The target is an acyl carrier protein from Amycolatopsis, or possibly one domain of it.

Target sequence: MTTPHPQPDLADLVRRTWVRVLGHDRFTDDDFYFSVGGNSLGATRVMAALGREVGTRLPVRMLFDHQTVATLVAALTARLEANAA

Starting nanobody, numbered sequentially along the chain: QVKLEESGGGSVQAGGSLRLSCAASGHTSRVARMGWFRQVPGKEREGVARIIIRVRRTWYADSVRDRFTISQDNAKNTVYLQMNSLKLEDTAIYYCTLRYLRDDDDGTIEDVWGQGTQVTVSS

The two are predicted to dock like this:
Amino acid sequence: MTTPHPQPDLADLVRRTWVRVLGHDRFTDDDFYFSVGGNSLGATRVMAALGREVGTRLPVRMLFDHQTVATLVAALTARLEANAA
Amino acid sequence: QVKLEESGGGSVQAGGSLRLSCAASGHTSRVARMGWFRQVPGKEREGVARIIIRVRRTWYADSVRDRFTISQDNAKNTVYLQMNSLKLEDTAIYYCTLRYLRDDDDGTIEDVWGQGTQVTVSS
């Protein structure tokens, strides 16, 4: 069975961004960023990179308020649905 | 160094449909969003629809929700605006737009605008 080439979703974008900043992929969507090697400088880098990908500035506080991939994706989804062009 | 090529405008009777196209060329790898604004002369521009290219997340103005659909092709360089159930109020110049944020310290927003395409809806 061949795997299709799916369009990246927001969760995949967040996971890949964490991998790049953390330098490893040993976490699940329910792991806390700061418990898997994240620090404050890395949190700034995560949110800046995500902002570039989605075309709007994202406050670093979002990662402090939503510290897992799953909760950050939910917060981003809500923000992007409210955010105009 | 990004150019936009717009097409698909024109005249249609109320209730009809039009499809706008916008193709980007040049350095497109940093594009975060593509979409449309529209402007009636003498009024402010308003956002119509946009898509976040990387993740295909859409947004629509309330005035066009459920009537207009924005989509992108597999190459991600072209977006389409399908405009159904057109109303007299949809008459405007439609501008394709493209946006990215620079990765510098100030996060400067870079916008590219098309030349505009007239859409005229008549009764």
């Amino acid at each position: 069975m061949t795997t299709p080439h799916p369009q990246p979703d927001l969760a995949d974008l967040v996971r890949r961004t964490w991998v790049r900043v953390l330098g490893h992929d040993r976490f699940t969507d329910d792991d806390f960023y700061f418990s898997v090697g994240g620090n404050s400088l890395g949190a700034t880098r995560v949110m800046a990179a995500l902002g570039r990908e989605v075309g709007t500035r994202l406050p670093v506080r979002m990662l402090f308020d939503h510290q897992t991939v799953a909760t950050l994706v939910a917060a981003l989804t809500a923000r992007l649905e409210a955010n105009a062009a | 160094q990004v150019k936009l090529e717009e097409s698909g405008g024109g005249s249609v009777q109320a209730g009809g449909s039009l499809r706008l196209s916008c193709a980007a060329s040049g350095h497109t790898s940093r594009v975060a969003r593509m979409g449309w604004f529209r402007q009636v002369p003498g009024k402010e521009r308003e956002g119509v629809a946009r898509i976040i290219i990387r993740v295909r997340r859409t947004w629509y103005a309330d005035s066009v929700r459920d009537r207009f659909t924005i989509s992108q092709d597999n190459a991600k360089n072209t977006v389409y605006l399908q405009m159904n159930s057109l109303k007299l109020e949809d008459t405007a110049i439609y501008y394709c737009t493209l946006r990215y944020l620079r990765d510098d310290d100030d996060g400067t927003i870079e916008d590219v605008w098309g030349q505009g395409t007239q859409v005229t809806v008549s009764s």

All structures here are computed, and whether binding rises or falls is a prediction that no measurement has confirmed.

What does the substitution L101I in the binder's CDR3 do?

Prediction: Computed binding stays about level, so the starting design is kept. Isoleucine lies against target R52 and G55 as leucine did, which suggests either shape serves. Binder R33 loses hydrogen bonds to target G55 and N83 at no evident cost.

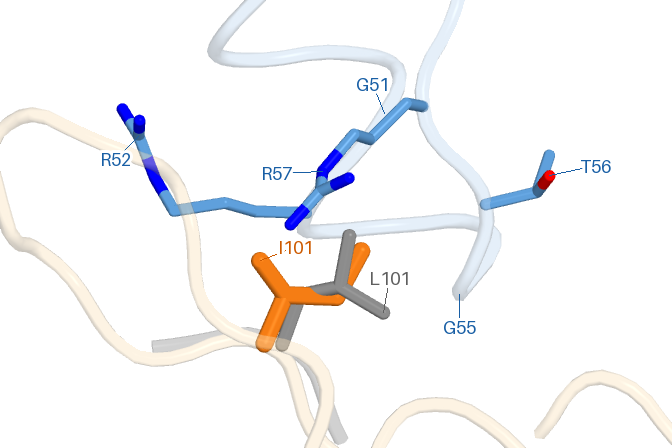
Binder L101I near target R52 and G55, with the old side chain gray, the new one orange and target residues blue. Throughout, dashed lines are the polar contacts of just the one model drawn; only those that persist from model to model count as bonds in the text.

How does W59Q in the binder's CDR2 fare?

Prediction: The mutant scores far below the starting design. Tryptophan covers target A84 and A85, and with glutamine the complex cannot be modelled reliably. These small nonpolar residues probably need a broad ring to cover them.

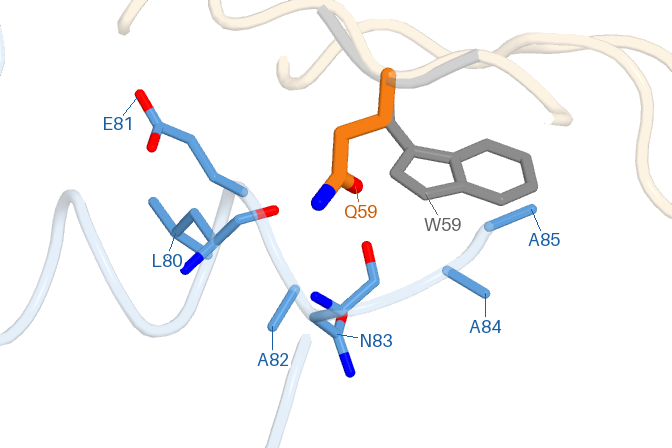
Binder W59Q laid onto the earlier design's pose, near target A84 and A85.

What follows from R54Y, also in CDR2?

Prediction: It is expected to reduce affinity sharply. Binder R54 forms a salt bridge with target E53, which neutral tyrosine cannot reproduce. No dependable binding arrangement emerges, so blaming the lost charge is an inference.

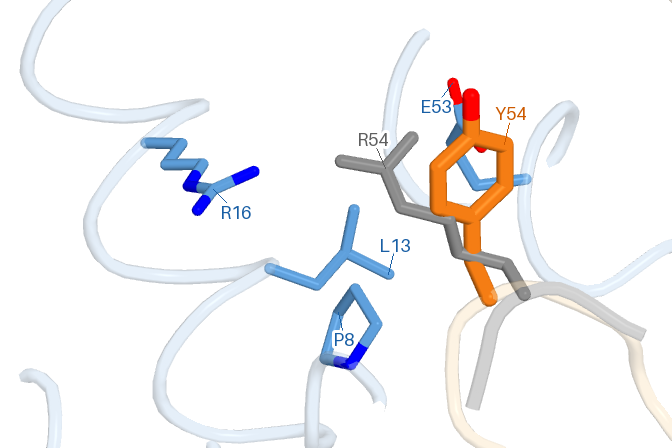
Binder R54Y laid onto the earlier design's pose, near target L13 and E53.

What happens with R33Q in the binder's CDR1?

Prediction: Computed binding goes down. Arginine hydrogen-bonds to target N83 and the backbone of V54, G55 and A84, while the shorter glutamine keeps only the V54 bond. Binder F37 and R50 also lose contact with target A85, and R50 its bond to L80. In this setting, arginine's reach seems to help hold the target's C-terminal end.

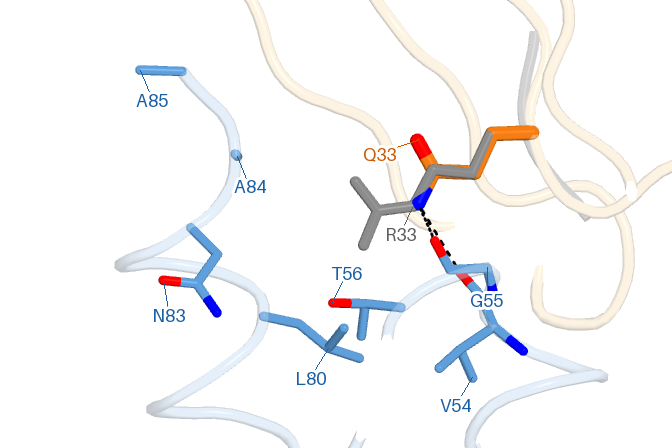
Binder R33Q near target V54, G55, N83 and A84.

What is the effect of R57W in the binder's CDR2?

Prediction: It is expected to enhance affinity, and this mutant becomes the best design so far. Arginine rested on target L10 and hydrogen-bonded to T77, whereas tryptophan lies against L80, plausibly a better match for a leucine-rich surface. Binder R50 gains contact with target A84 and binder I53 a backbone bond to Q7, though R33 and F37 give up some contacts.

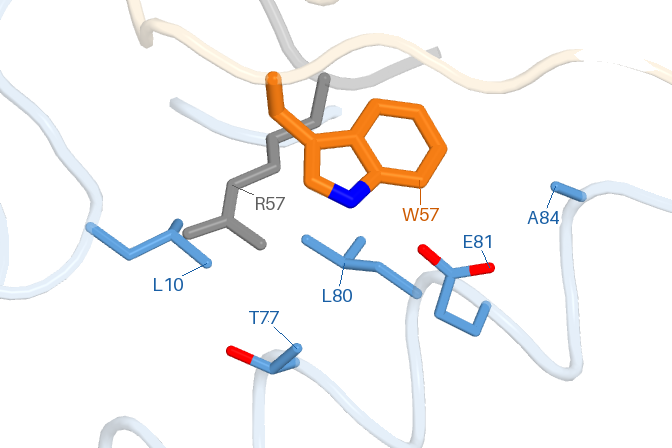
Binder R57W near target L10, T77 and L80.

With W57 in place, how does binder R54F compare?

Prediction: Computed binding drops steeply. Arginine's salt bridge with target E53 and hydrogen bond to the R52 backbone disappear, and phenylalanine only grazes Q7, P8 and E53. A new salt bridge from binder D103 to target R52 does not make up the difference. As with tyrosine, a ring seems a poor replacement for the charge.

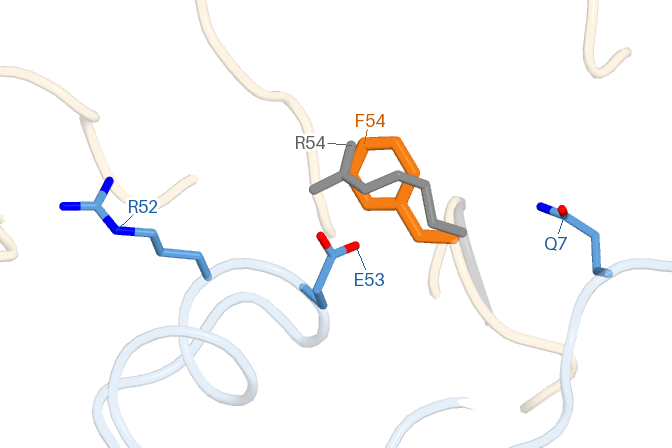
Binder R54F near target Q7, R52 and E53.

What does I53L in the binder's CDR2 do?

Prediction: The mutant scores about even with the best design so far and is not kept. Both residues bond to target Q7 through their backbone, which probably explains why the side chain matters little.

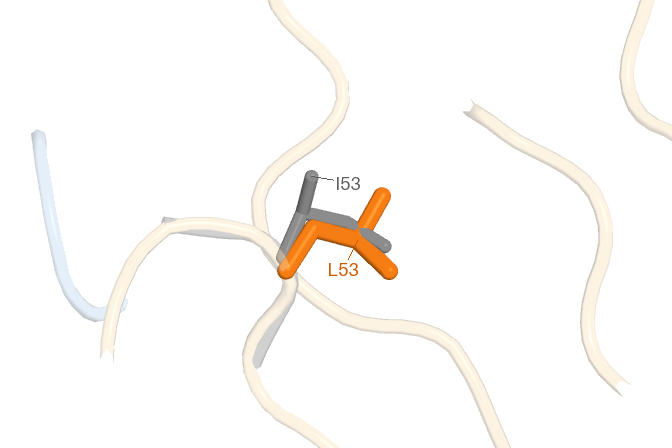
Binder I53L, with no target residue close enough to be drawn.

How does binder L101I fare alongside W57?

Prediction: Expected affinity is essentially unchanged, and leucine stays. Here leucine contacts target R52, while isoleucine reaches G55 as well, an addition that appears to be worth little.

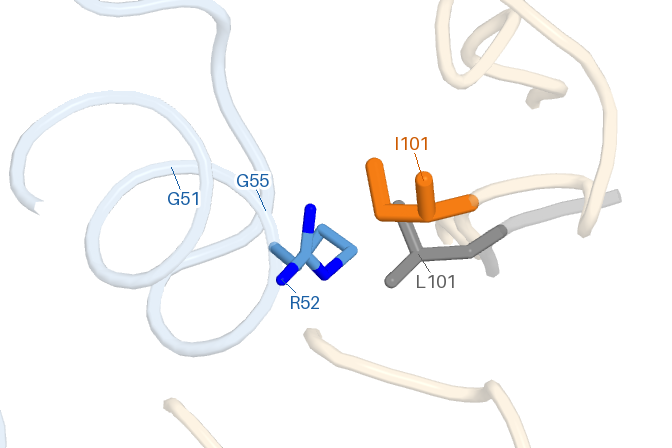
Binder L101I near target R52 and G55.

What comes of G107Y in the binder's CDR3?

Prediction: Computed binding holds steady, so glycine remains. Glycine only brushes target R57, while tyrosine lies along it and bonds to it through the backbone. The contacts do not explain why this brings no gain.

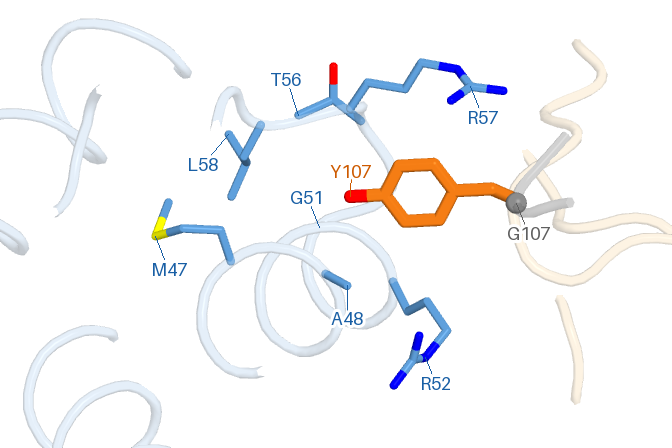
Binder G107Y near target R52, T56 and R57.

What about D111I, later in the same loop?

Prediction: This mutant scores above the best design so far and replaces it. Aspartate has no lasting target contact, and isoleucine only skims A85. Nearby, binder F37 now rests on target A84 and A85, and R33 bonds to the N83 backbone, although the R33–V54 bond and the R50 and W59 contacts with A84 lapse. Removing a negative charge may help the target's nonpolar end settle, so the benefit could be indirect.

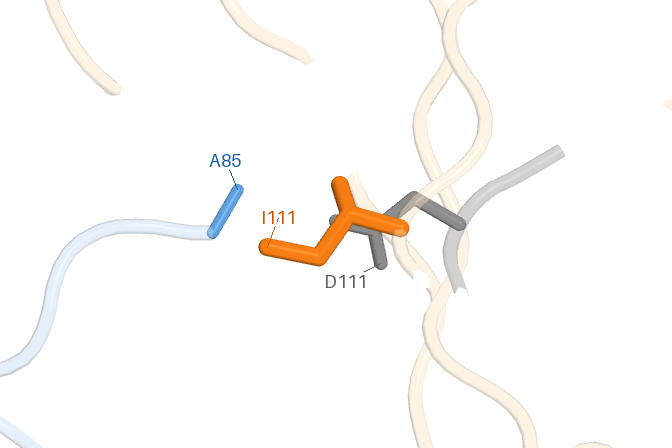
Binder D111I near target A85.

With W57 and I111 carried forward, what does V55R in CDR2 do?

Prediction: A large reduction in affinity is expected. Binder V55 fits against target D9 and L10, and with arginine no reliable complex is found. Although arginine could in principle pair with D9, the site probably suits a compact nonpolar side chain.

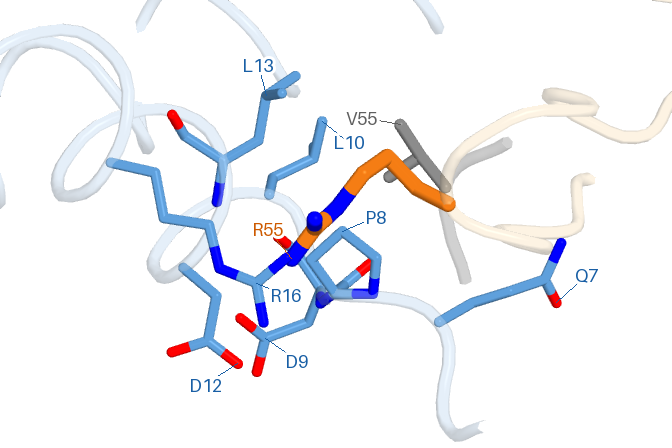
Binder V55R laid onto the earlier design's pose, near target D9, L10 and L13.

How does binder G107S compare?

Prediction: It scores about the same and is set aside. Serine, like glycine, makes only glancing contact with target R57, and binder T97 loses touch with target A85. Taken with the tyrosine mutant, this suggests a tolerant position.

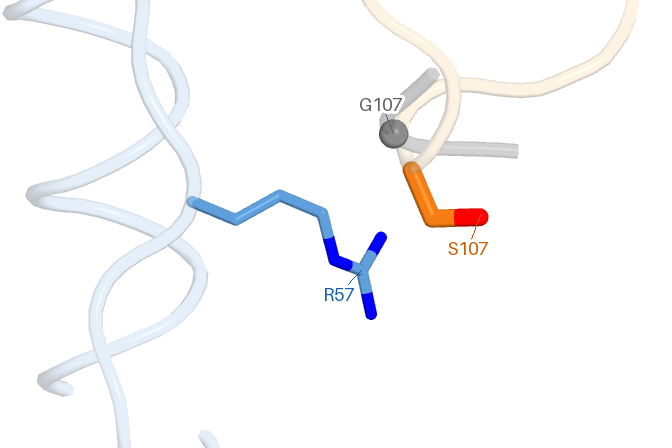
Binder G107S near target R57.

What happens with binder R54N?

Prediction: Computed binding goes down. Asparagine hardly reaches target Q7, P8 or E53, so the salt bridge is lost, as is binder T97's contact with target A85. Polarity alone seems insufficient, since every replacement tried here lacks arginine's charge and scores lower.

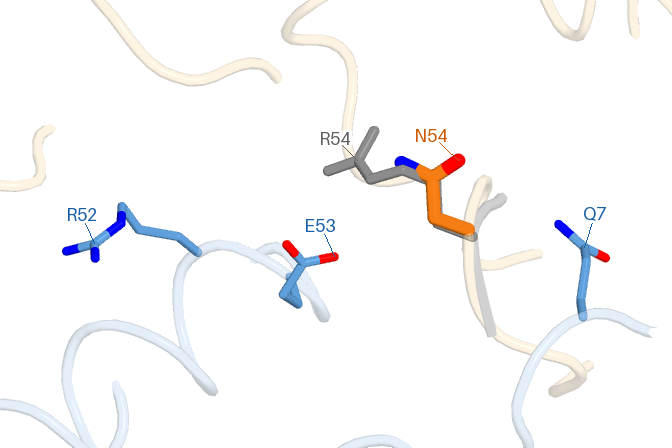
Binder R54N near target Q7, R52 and E53.

What is the effect of A32N in the binder's CDR1?

Prediction: The substitution is expected to reduce affinity. Alanine sits lightly beside target R52 through G55. Asparagine bonds to the R52 backbone and presses on G55, but neighboring binder R33 loses its bond to the target's N83 backbone. The larger residue may disturb a close fit.

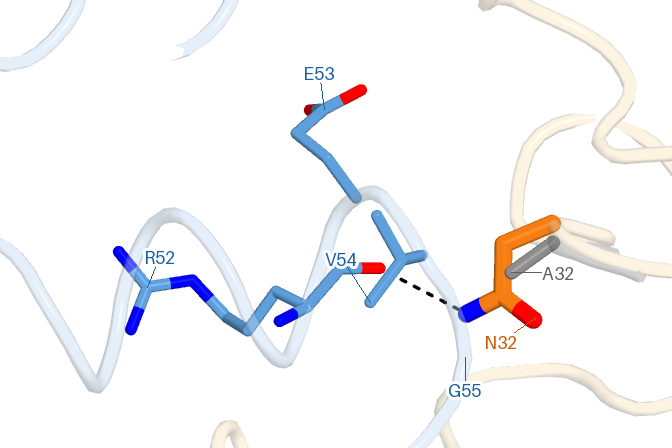
Binder A32N near target R52, E53, V54 and G55.

How does binder R33Q fare in the presence of W57 and I111?

Prediction: Computed binding goes up, making this the best design so far. Arginine was bonding to target N83 and A84, whereas glutamine lies against V54 and bonds to its backbone. Binder G47 gains a backbone bond with target A85, and W59 covers A84 and A85, while F37 releases both and R50 loses its bond to L80. The same substitution scored lower in the starting design, so the intervening changes may let the target's end settle without arginine.

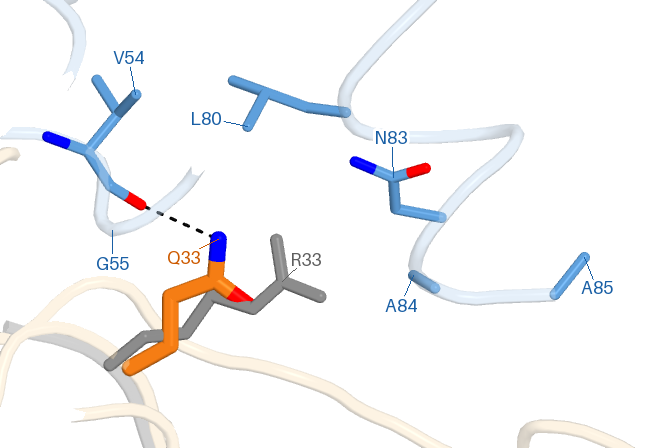
Binder R33Q near target V54, N83 and A84.

With Q33 added, what does I52N in CDR2 do?

Prediction: The mutant scores far below the best design so far. Binder I52 spans target V54 and L80, but asparagine reaches only V54, and binder W57 loses contact with target L10. A polar amide probably disrupts this hydrophobic cluster.

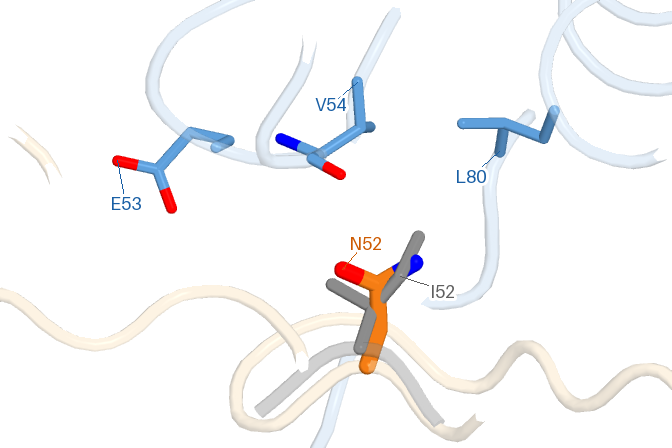
Binder I52N near target V54 and L80.

What follows from D105E in the binder's CDR3?

Prediction: No real change in affinity is expected, and aspartate is retained. Neither acidic residue holds a contact with the target, so the extra length likely has nothing to act on.

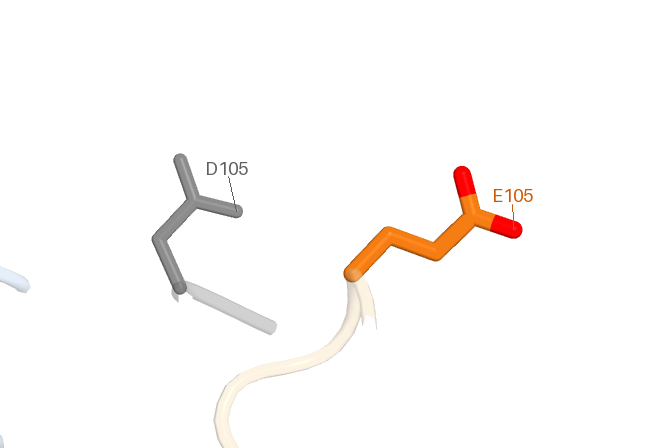
Binder D105E with the old binder laid onto the new pose, and no target residue close enough to be drawn.

And what does the neighboring substitution D106E do?

Prediction: Computed binding is about the same, and the mutant is not kept. Aspartate only grazes target R57, and glutamate makes no persistent contact, so little seems to be at stake.

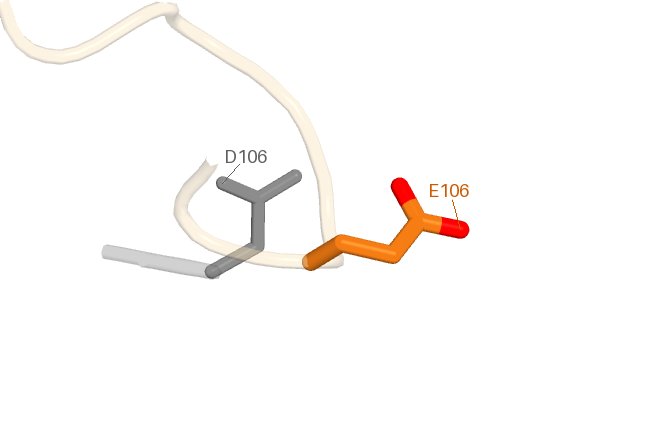
Binder D106E, with no target residue close enough to be drawn.

The best design overall carries R33Q, R57W and D111I. It scores far above the starting design, with a confidently modelled interface.

Final sequence: QVKLEESGGGSVQAGGSLRLSCAASGHTSRVAQMGWFRQVPGKEREGVARIIIRVRWTWYADSVRDRFTISQDNAKNTVYLQMNSLKLEDTAIYYCTLRYLRDDDDGTIEIVWGQGTQVTVSS

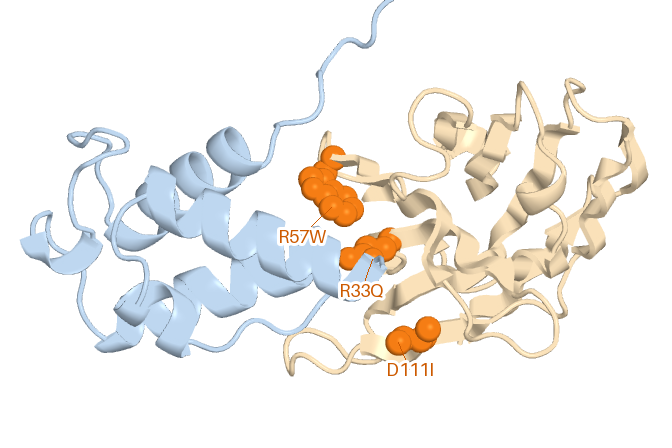
The whole final complex, with the target pale blue, the binder pale orange and side chains that differ from the start as orange spheres.

Against this target, the predictions favor a largely hydrophobic CDR2 with a well-placed positive charge. Binder I52 supplies an aliphatic side chain for target V54 and L80, V55 a compact one for D9 and L10, and W57 and W59 broad rings for L10, L80 and the C-terminal alanines. Binder R54 pairs with target E53. In the final model, binder R56 also pairs with target D9 and R99 bonds to G55 and T56, though neither was varied. Outside CDR2, the predictions favor a small residue at binder position 32, isoleucine over aspartate at 111, and glutamine at 33 once W57 and I111 are present. Binder positions 53, 101 and 105 to 107 tolerate the substitutions tried. The changes to avoid are a neutral residue at 54, a polar amide at 52 or 59, a bulky charge at 55 and asparagine at 32.